# Side-chain replacements in a minibinder against a Croceibacterium ATPase

Target, a Croceibacterium ATPase (possibly a single domain): MAIGRDIDLARRYLRSMRWIIPLAAFACSAPAAAEVTSRSDSGFAIAGRLTAAVSPEQAWAALVEPSLWWDPEHSWSGQGANLSIDPRAGGCFCGSLPGGGSVEHMRVIYAAPGQQLRMSGALGPLQGEGLAATMSVTIERQSEGTTLAWTYKVGGHTELPLDRIAPAVDAVLSAQFGRLSAHLDGEGTGPAD

Starting minibinder, 94 residues: YEEIEKEVEEIEREAIYLLKVAEEMAKERGGSVEELIENVKFLLRMIRRLKERIEEVEEEGREGDEELVEELEELLEVLEEILDMLLSQLMFYM

In silico complex, binder last:
């Protein structure tokens, strides 16, 4: 059989691809900043938190302005400035698409300014599946700053292997909230005052 | 076993194609998130088919089938590696 010859070619190709493609630490499954709190073939839940030396009002203002911190490279090149959240029930976490299109990433279903934002929507490649998803971000004043605690819960029907996807979703969302943390610490382009 | 060999050859060709899709996505030259999703789903169906063929060969219990099963399991391992790579690429678009 010629199976071994084609398999060897595929393996060499896989090895070369690993050097070209910047792969996430998917195979490691080590928790980076948050954790997968449950997972199965039909759903998963992820949670994380960050703390920043800002007021709850400042944390809220940044949270609902994703154009300041959400990495635009993960959706559409050059589209980051078009990301917006209308922080009221029924409001849109939306972005623009080339050619005059649009995308609703999530819909706001609960907004208590300075306290909690909850949004519904399956993000990115999950959007076209038969999935329901909920993100909740809570903001709590601490003695020396503010803590934002977030959860993302996904469930429904899809052929995609949700239990294998969950660590990658954790990594991506942790990176996005890591960018929010950096923005709140004054590493963004805004005033550091 | 001639039918199995033909099926394996088809799976190997599809594996190489999927690797090329992954390369194009990494270079941002072509393909779409929707196309990548469909390729992931196609790969999952190939993995399921291959697992079913391995079970069929094992249940028949013919002498010499152990070497065939080992070769099929090696192909399965390659498909699983491709799946991990494609899933990593797919989640990049969150």
């Amino acid at each position: 059989m010629a199976i071994g010859r084609d398999i060897d070619l595929a393996r060499r190709y896989l090895r070369s691809m690993r050097w070209i493609i910047p792969l996430a630490a998917f195979a490691c499954s080590a928790p980076a900043a948050a954790e997968v709190t449950s997972r199965s073939d039909s759903g998963f839940a992820i949670a994380g938190r960050l703390t920043a030396a800002v007021s709850p009002e400042q944390a809220w203002a940044a949270l609902v302005e994703p154009s300041l911190w959400w990495d635009p490279e993960h959706s559409w090149s050059g589209q980051g400035a078009n990301l917006s959240i209308d922080p009221r029930a029924g409001g849109c976490f939306c972005g623009s698409l080339p050619g005059g299109g649009s995308v609703e990433h999530m819909r706001v279903i609960y907004a208590a300014p300075g306290q909690q934002l909850r949004m519904s929507g399956a993000l990115g490649p999950l959007q076209g599946e038969g999935l329901a998803a909920t993100m909740s971000v809570t903001i709590e004043r601490q003695s020396e700053g503010t803590t934002l605690a977030w959860t993302y819960k996904v469930g429904g029907h899809t052929e995609l292997p949700l239990d294998r996807i969950a660590p990658a979703v954790d990594a991506v969302l942790s990176a996005q909230f890591g960018r929010l943390s950096a923005h709140l610490d004054g590493e963004g382009t805004g005033p550091a005052d | 076993y001639e039918e199995i060999e033909k099926e394996v050859e088809e799976i190997e060709r599809e594996a190489i194609y999927l690797l090329k899709v992954a390369e194009e996505m990494a270079k941002e030259r072509g393909g779409s998130v929707e196309e990548l999703i469909e390729n992931v789903k196609f790969l999952l169906r190939m993995i399921r088919r291959l697992k079913e063929r391995i079970e069929e060969v094992e249940e028949e219990g013919r002498e010499g089938d152990e070497e065939l099963v080992e070769e099929l399991e090696e192909l399965l391992e390659v498909l699983e590696e491709i799946l991990d790579m494609l899933l990593s690429q797919l989640m990049f678009y969150m």

The site on the target comprised an N-terminal helical stretch (I3 to I21), loops around H74, P125 and P161, and a helix running from R164 to L173. It offered hydrophobic side chains interspersed with charges, and all three binder helices touched it. All structures and binding effects here were computed, and none were measured.

Each trial was compared with the parent, the best design up to that point. Residues belong to the binder unless marked as the target's.

## Trial 1: E12N, L75Q, E77Q, V78L

These replacements were predicted to be neutral, and the parent was kept. N12 removed a like-charge pairing with target D6, and L78 reached target I7 and A10. Q77, however, gave up the salt bridge to target R11, so gains and losses may have cancelled.

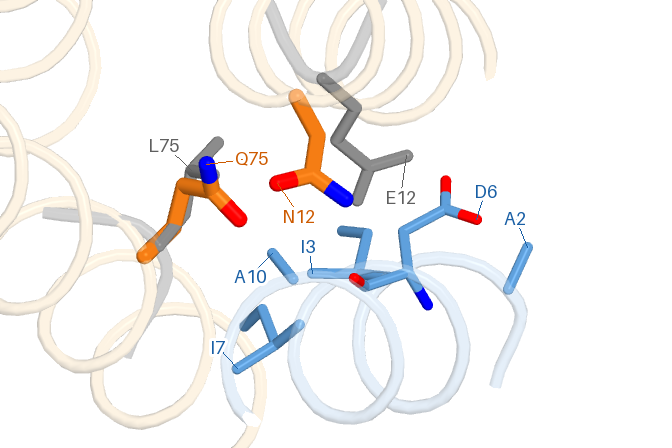
E12N and L75Q near target I3, D6 and I7, with old side chains gray, new ones orange and target residues blue. Only one of the repeated predictions is pictured each time, with dashes for its possible hydrogen bonds; only those that persist from model to model count as bonds in the text.

## Trial 2: E12D, K41I, R45K, L75T

Predicted affinity held level, leaving the parent in place. D12 and T75 both made polar contacts with target R5, while I41 and K45 lost the salt bridges to target E129 and E159, respectively. Those bridges thus appeared dispensable, at least with compensation elsewhere.

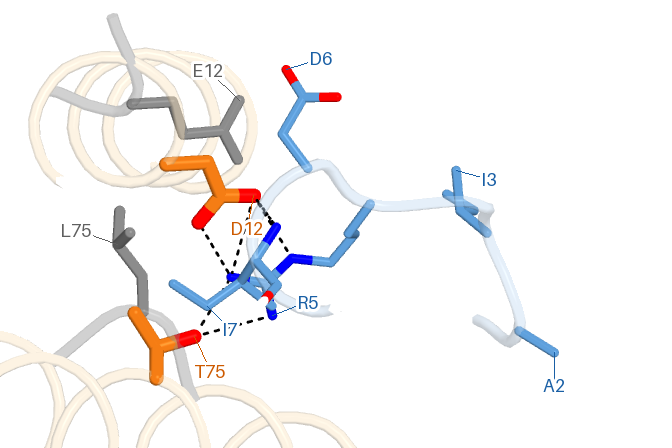
E12D and L75T near target R5, D6 and I7.

## Trial 3: E12L, L75Y, F92Q, Y93F

This set was predicted to strengthen binding and became the parent. L12 replaced an acid beside target D6 with a nonpolar group that also reached target A10. The larger Y75 covered target I3 as well as I7. Q92 hydrogen-bonded to target H74, previously bonded through the binder's backbone, and F93 settled against target P125, which tyrosine had only grazed. Better hydrophobic coverage plausibly helped, although no replacement was tested alone.

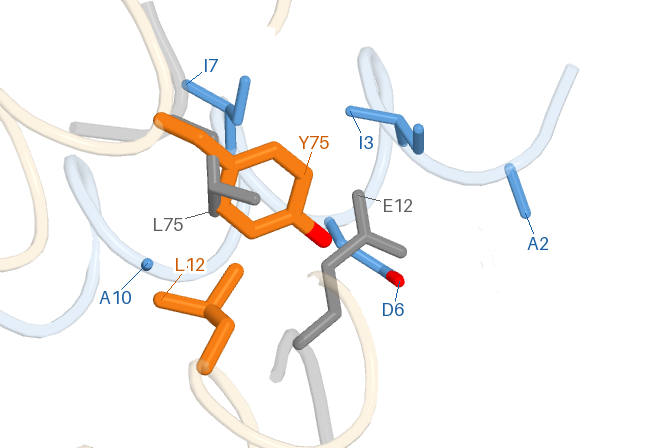
E12L and L75Y near target I3, D6, I7 and A10.

## Trial 4: R29A, V78R, M91F

Predicted affinity fell sharply, and the set was discarded. The binder shifted, with R78 leaving target R11 and lying near the like-charged target R18. A29 lost contact with target E73, and F91 lost methionine's contact with target L126. Repulsion or a rigid ring's poorer fit could have been responsible.

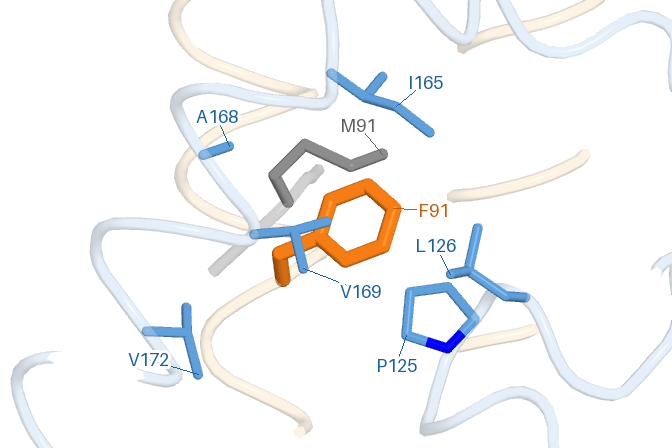
M91F near target P125, L126 and I165, with the old binder overlaid on the new pose.

## Trial 5: E23N, V78P, Q89R

The predicted effect was neutral, so the parent stood. P78 lay against target L14 instead of R11, R89 reached target I21, and N23, like the glutamate before it, hardly met the target. Position 78 apparently tolerated even proline, which usually strains a helix.

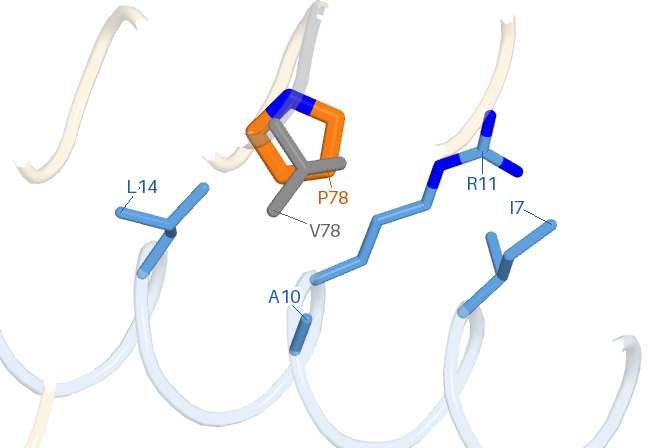
V78P near target R11 and L14.

## Trial 6: K20R, I82M, M85V

Together these were predicted to be strongly deleterious and were dropped. R20 still rested on target Y13. M82 extended from target L14 to A10, while the shorter V85 kept target M17 but lost L14. Farther away, M91 and F93 lost contacts with target L126 and P125, respectively, suggesting that repacking around target L14 disturbed the seating of helix 3.

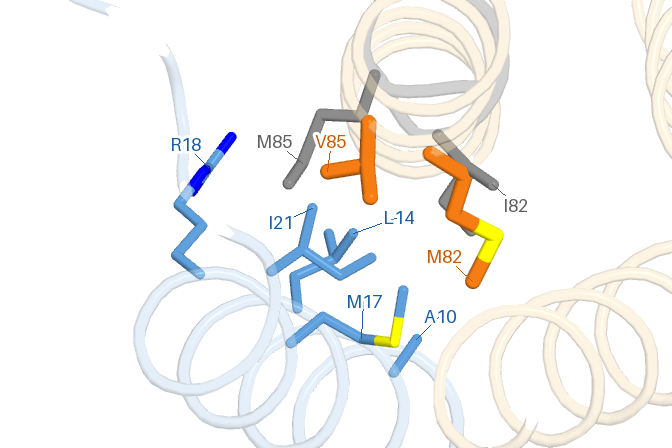
M85V and I82M near target A10, L14 and M17.

## Trial 7: V8F, L44H, L87I

Predicted affinity rose, and this design became the parent. H44 retained leucine's contact with target P161 and added a hydrogen bond to the backbone of target E159. I87 stayed on target I165 but exchanged target P161 for R164, and V40 now met target L160 and P161. Position 8 had no steady contact before or after. A closer fit around the target's P161 loop may explain the gain.

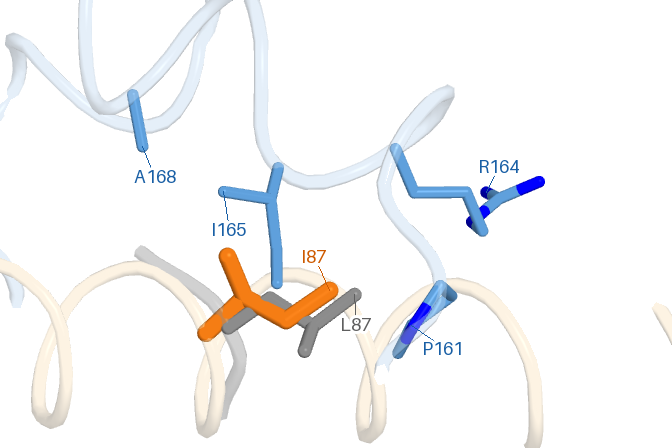
L87I near target P161, R164 and I165.

## Trial 8: E9S, E23D, V40G, I82S

The combination was predicted to weaken binding greatly and was not retained. S9 removed a charge near target D6, and D23 moved its hydrogen bond from target Y13 to S16. G40 abandoned target L160 and P161, while S82 only brushed target L14. Stripping away hydrophobic bulk probably dominated, and glycine may also have destabilized helix 2.

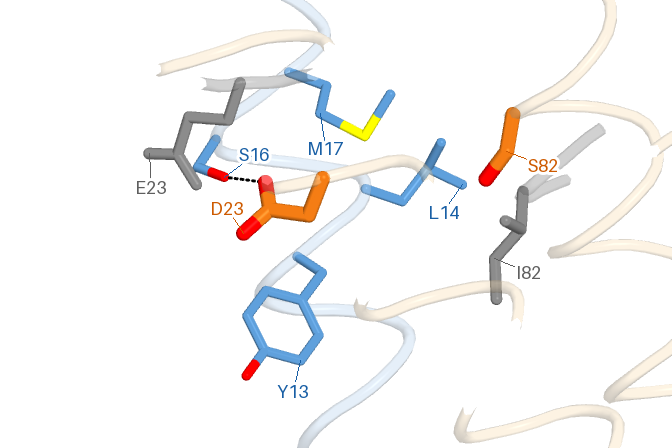
E23D and I82S near target Y13, L14 and S16, with the old binder overlaid on the new pose.

## Trial 9: A26Y, H44K, I87E

These replacements were predicted to be severely deleterious, and the parent remained. No reliable complex emerged, so the new contacts were unknown. E87 put a charge where isoleucine had met target I165, a plausible penalty, but the loss of H44 or the bulk of Y26 could also have mattered.

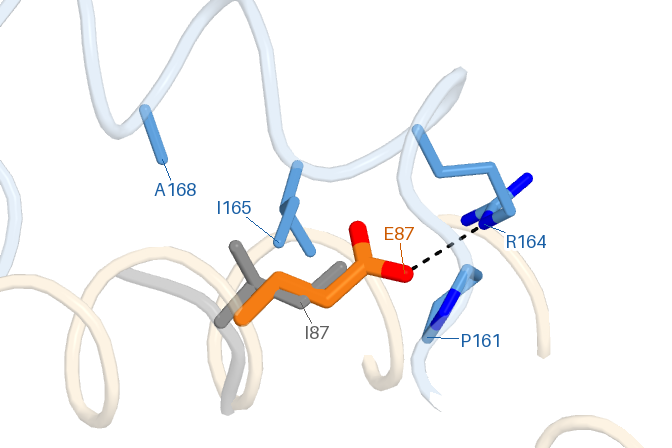
I87E near target P161, R164 and I165.

## Trial 10: I16F, M85V, Q89L

Predicted affinity scarcely moved, and the parent was kept. F16 added target L9 to its contacts with target A10 and Y13, and L89 stayed on target I21. V85 held target L14 this time and also reached I21, suggesting that valine here was not enough by itself to explain the loss in trial 6.

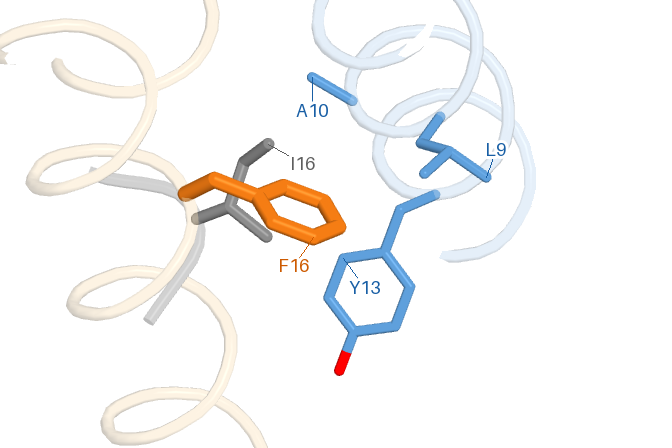
I16F near target L9, A10 and Y13.

## Trial 11: E9M, I16F, L19A, I87L

This set was predicted to weaken binding and was rejected. A19 no longer reached target Y13 or M17, F16 lost target A10, and M9 made no lasting contact. L87, the starting residue, regained target P161. Since F16 had been tolerated in trial 10, shortening L19 was a likelier cause, though the other replacements could have contributed.

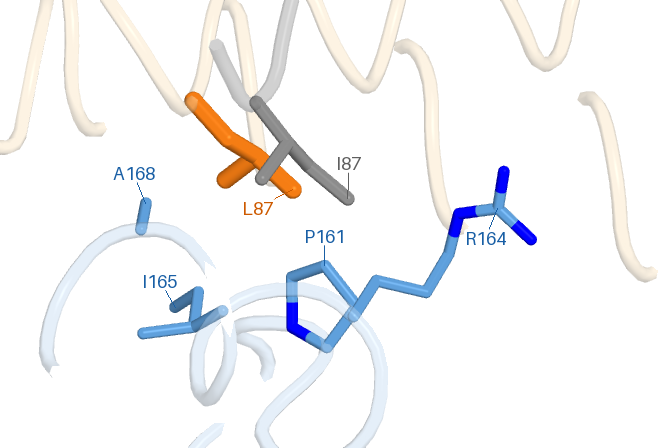
I87L near target P161, R164 and I165.

## Trial 12: K20E, E23H, I37V

No clear change in binding was predicted, so the parent stayed. E20 largely withdrew from target Y13, and H23 lost the hydrogen bond to it while keeping target M17. V37 switched from target P125 to L160. These polar side chains beside target Y13 seemed to contribute little.

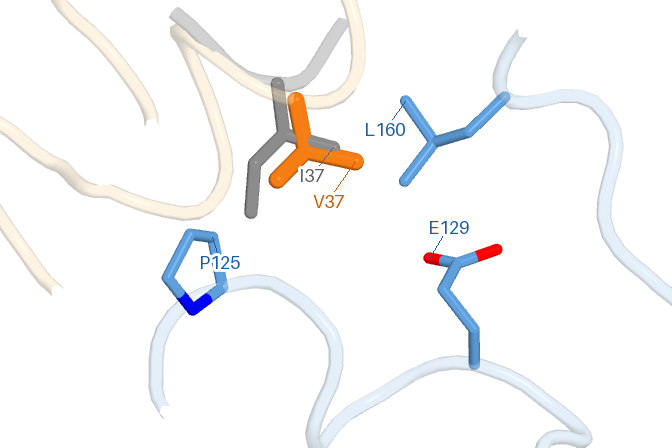
I37V near target P125 and L160.

## Trial 13: I16V, I37V, E71V

The three replacements were predicted to be neutral and were not carried forward. V16 preserved contact with target A10 and Y13, V37 again moved to target L160, and the previously peripheral position 71 met target I3. Valine appeared large enough at positions 16 and 37.

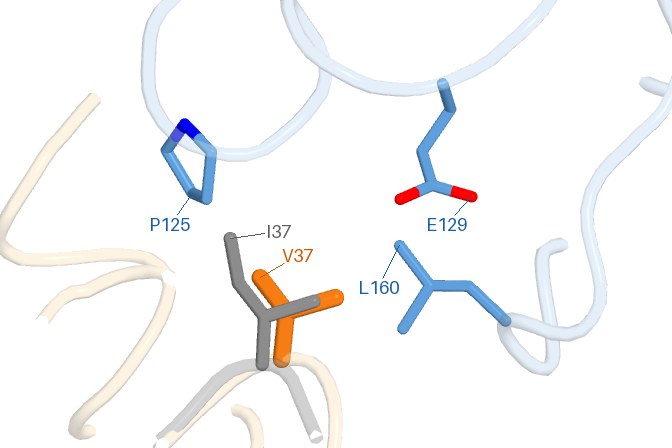
I37V near target P125, E129 and L160.

## Trial 14: A26P, K41R, L90F

Predicted affinity dropped steeply, and the parent was retained. R41 bridged to target E159 as well as E129, and F90 spread from target P125 to L160 and I165. Its neighbor M91, however, lost target P125 and I165, perhaps crowded out by the ring. P26 made no steady contact but may have distorted helix 1.

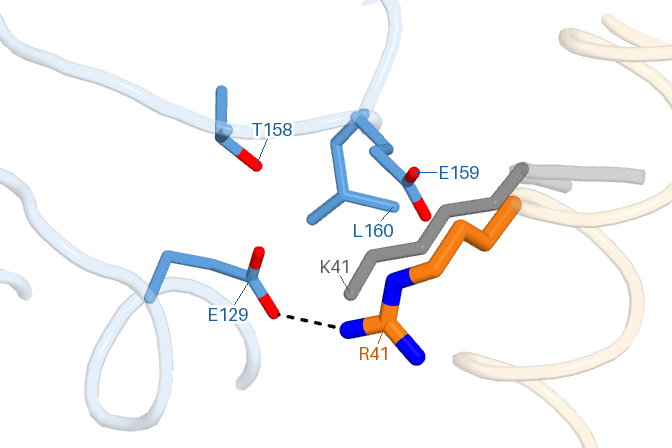
K41R near target E129, E159 and L160.

## Trial 15: E9Q, E24R, I37V, H44F

Binding was predicted to be essentially unchanged, and the parent stood. Q9 turned a like-charge pairing with target D6 into a hydrogen bond, R24 stayed clear of the target, and V37 met target L160. F44 kept target P161 without histidine's hydrogen bond, which therefore seemed replaceable.

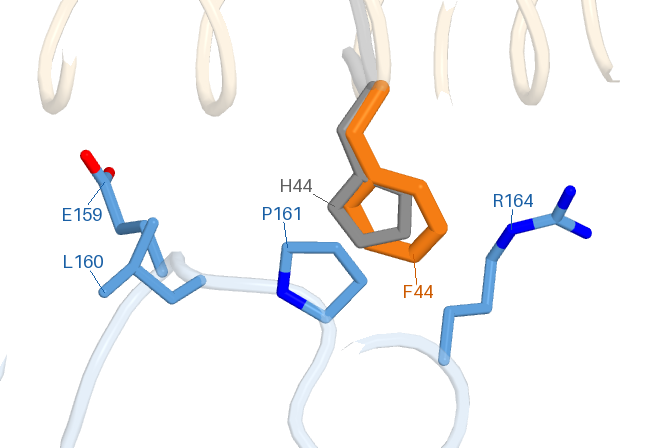
H44F near target E159 and P161.

## Trial 16: E71R, E74I, E80D

The replacements proved neutral in the prediction and were set aside. I74 gained a firmer contact with target I7, D80 formed a salt bridge with target R164, and R71 only skimmed target I3. The contacts did not explain why these additions brought no gain.

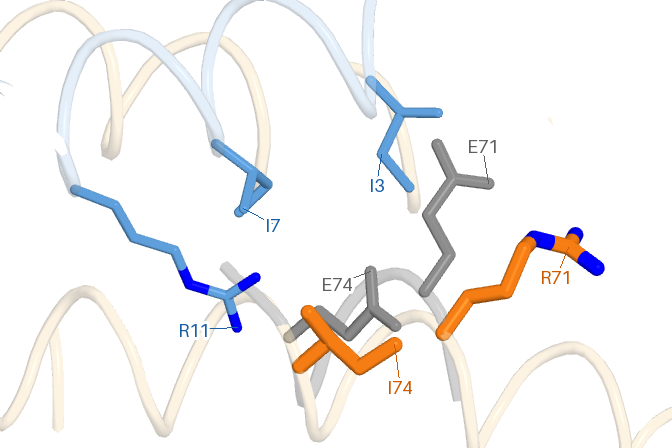
E74I and E71R near target I3, I7 and R11.

## Trial 17: E23D, K41N, M94F

Predicted affinity fell, leaving the parent unchanged. D23 lost the hydrogen bond to target Y13, and N41 traded the salt bridge with target E129 for a backbone hydrogen bond to target L160. F94 kept methionine's contacts and added target P125, L126 and Y152, but M91 lost target P125. Similar polar losses had been tolerated earlier, so crowding by the ring was a possible cause.

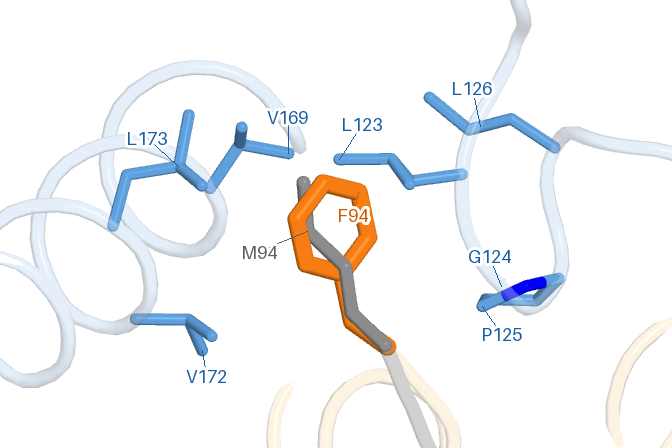
M94F near target L123, P125, L126 and Y152.

## The final design and the target's preferences

The best design, from trial 7, carried V8F, E12L, L44H, L75Y, L87I, F92Q and Y93F. Its interface was modelled with confidence, and its predicted binding was much stronger than that of the starting design.

Final sequence: YEEIEKEFEEILREAIYLLKVAEEMAKERGGSVEELIENVKFLHRMIRRLKERIEEVEEEGREGDEELVEELEEYLEVLEEILDMLISQLMQFM

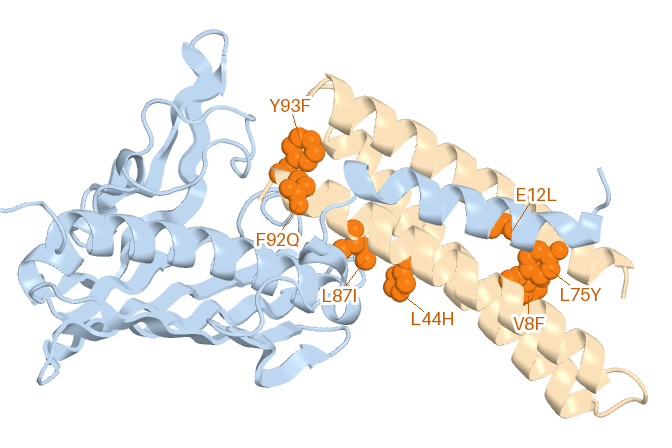
The final complex, with the target pale blue, the binder pale orange and side chains differing from the start as orange spheres.

Because replacements came in groups, preferences at single positions remain inferences. The predictions favored hydrophobic coverage of two regions. Along the target's N-terminal stretch, this came from L12, a nonpolar residue at 16, L19, Y75 and I82. Around target P125, P161 and the following helix, it came from V40, I87, L90, M91, F93 and M94, with a ring at 44 against target P161. Polar partners completed the interface, including Q92 for target H74 and D84 for target R164, but extra salt bridges did not reliably raise predicted affinity.

The predictions disfavored sets that shrank positions 19, 40 or 82, lengthened 82, put arginine at 78 or glutamate at 87, or placed proline or tyrosine at 26. Above all, they favored keeping aliphatic side chains at 90, 91 and 94, where every set that introduced phenylalanine lowered predicted affinity.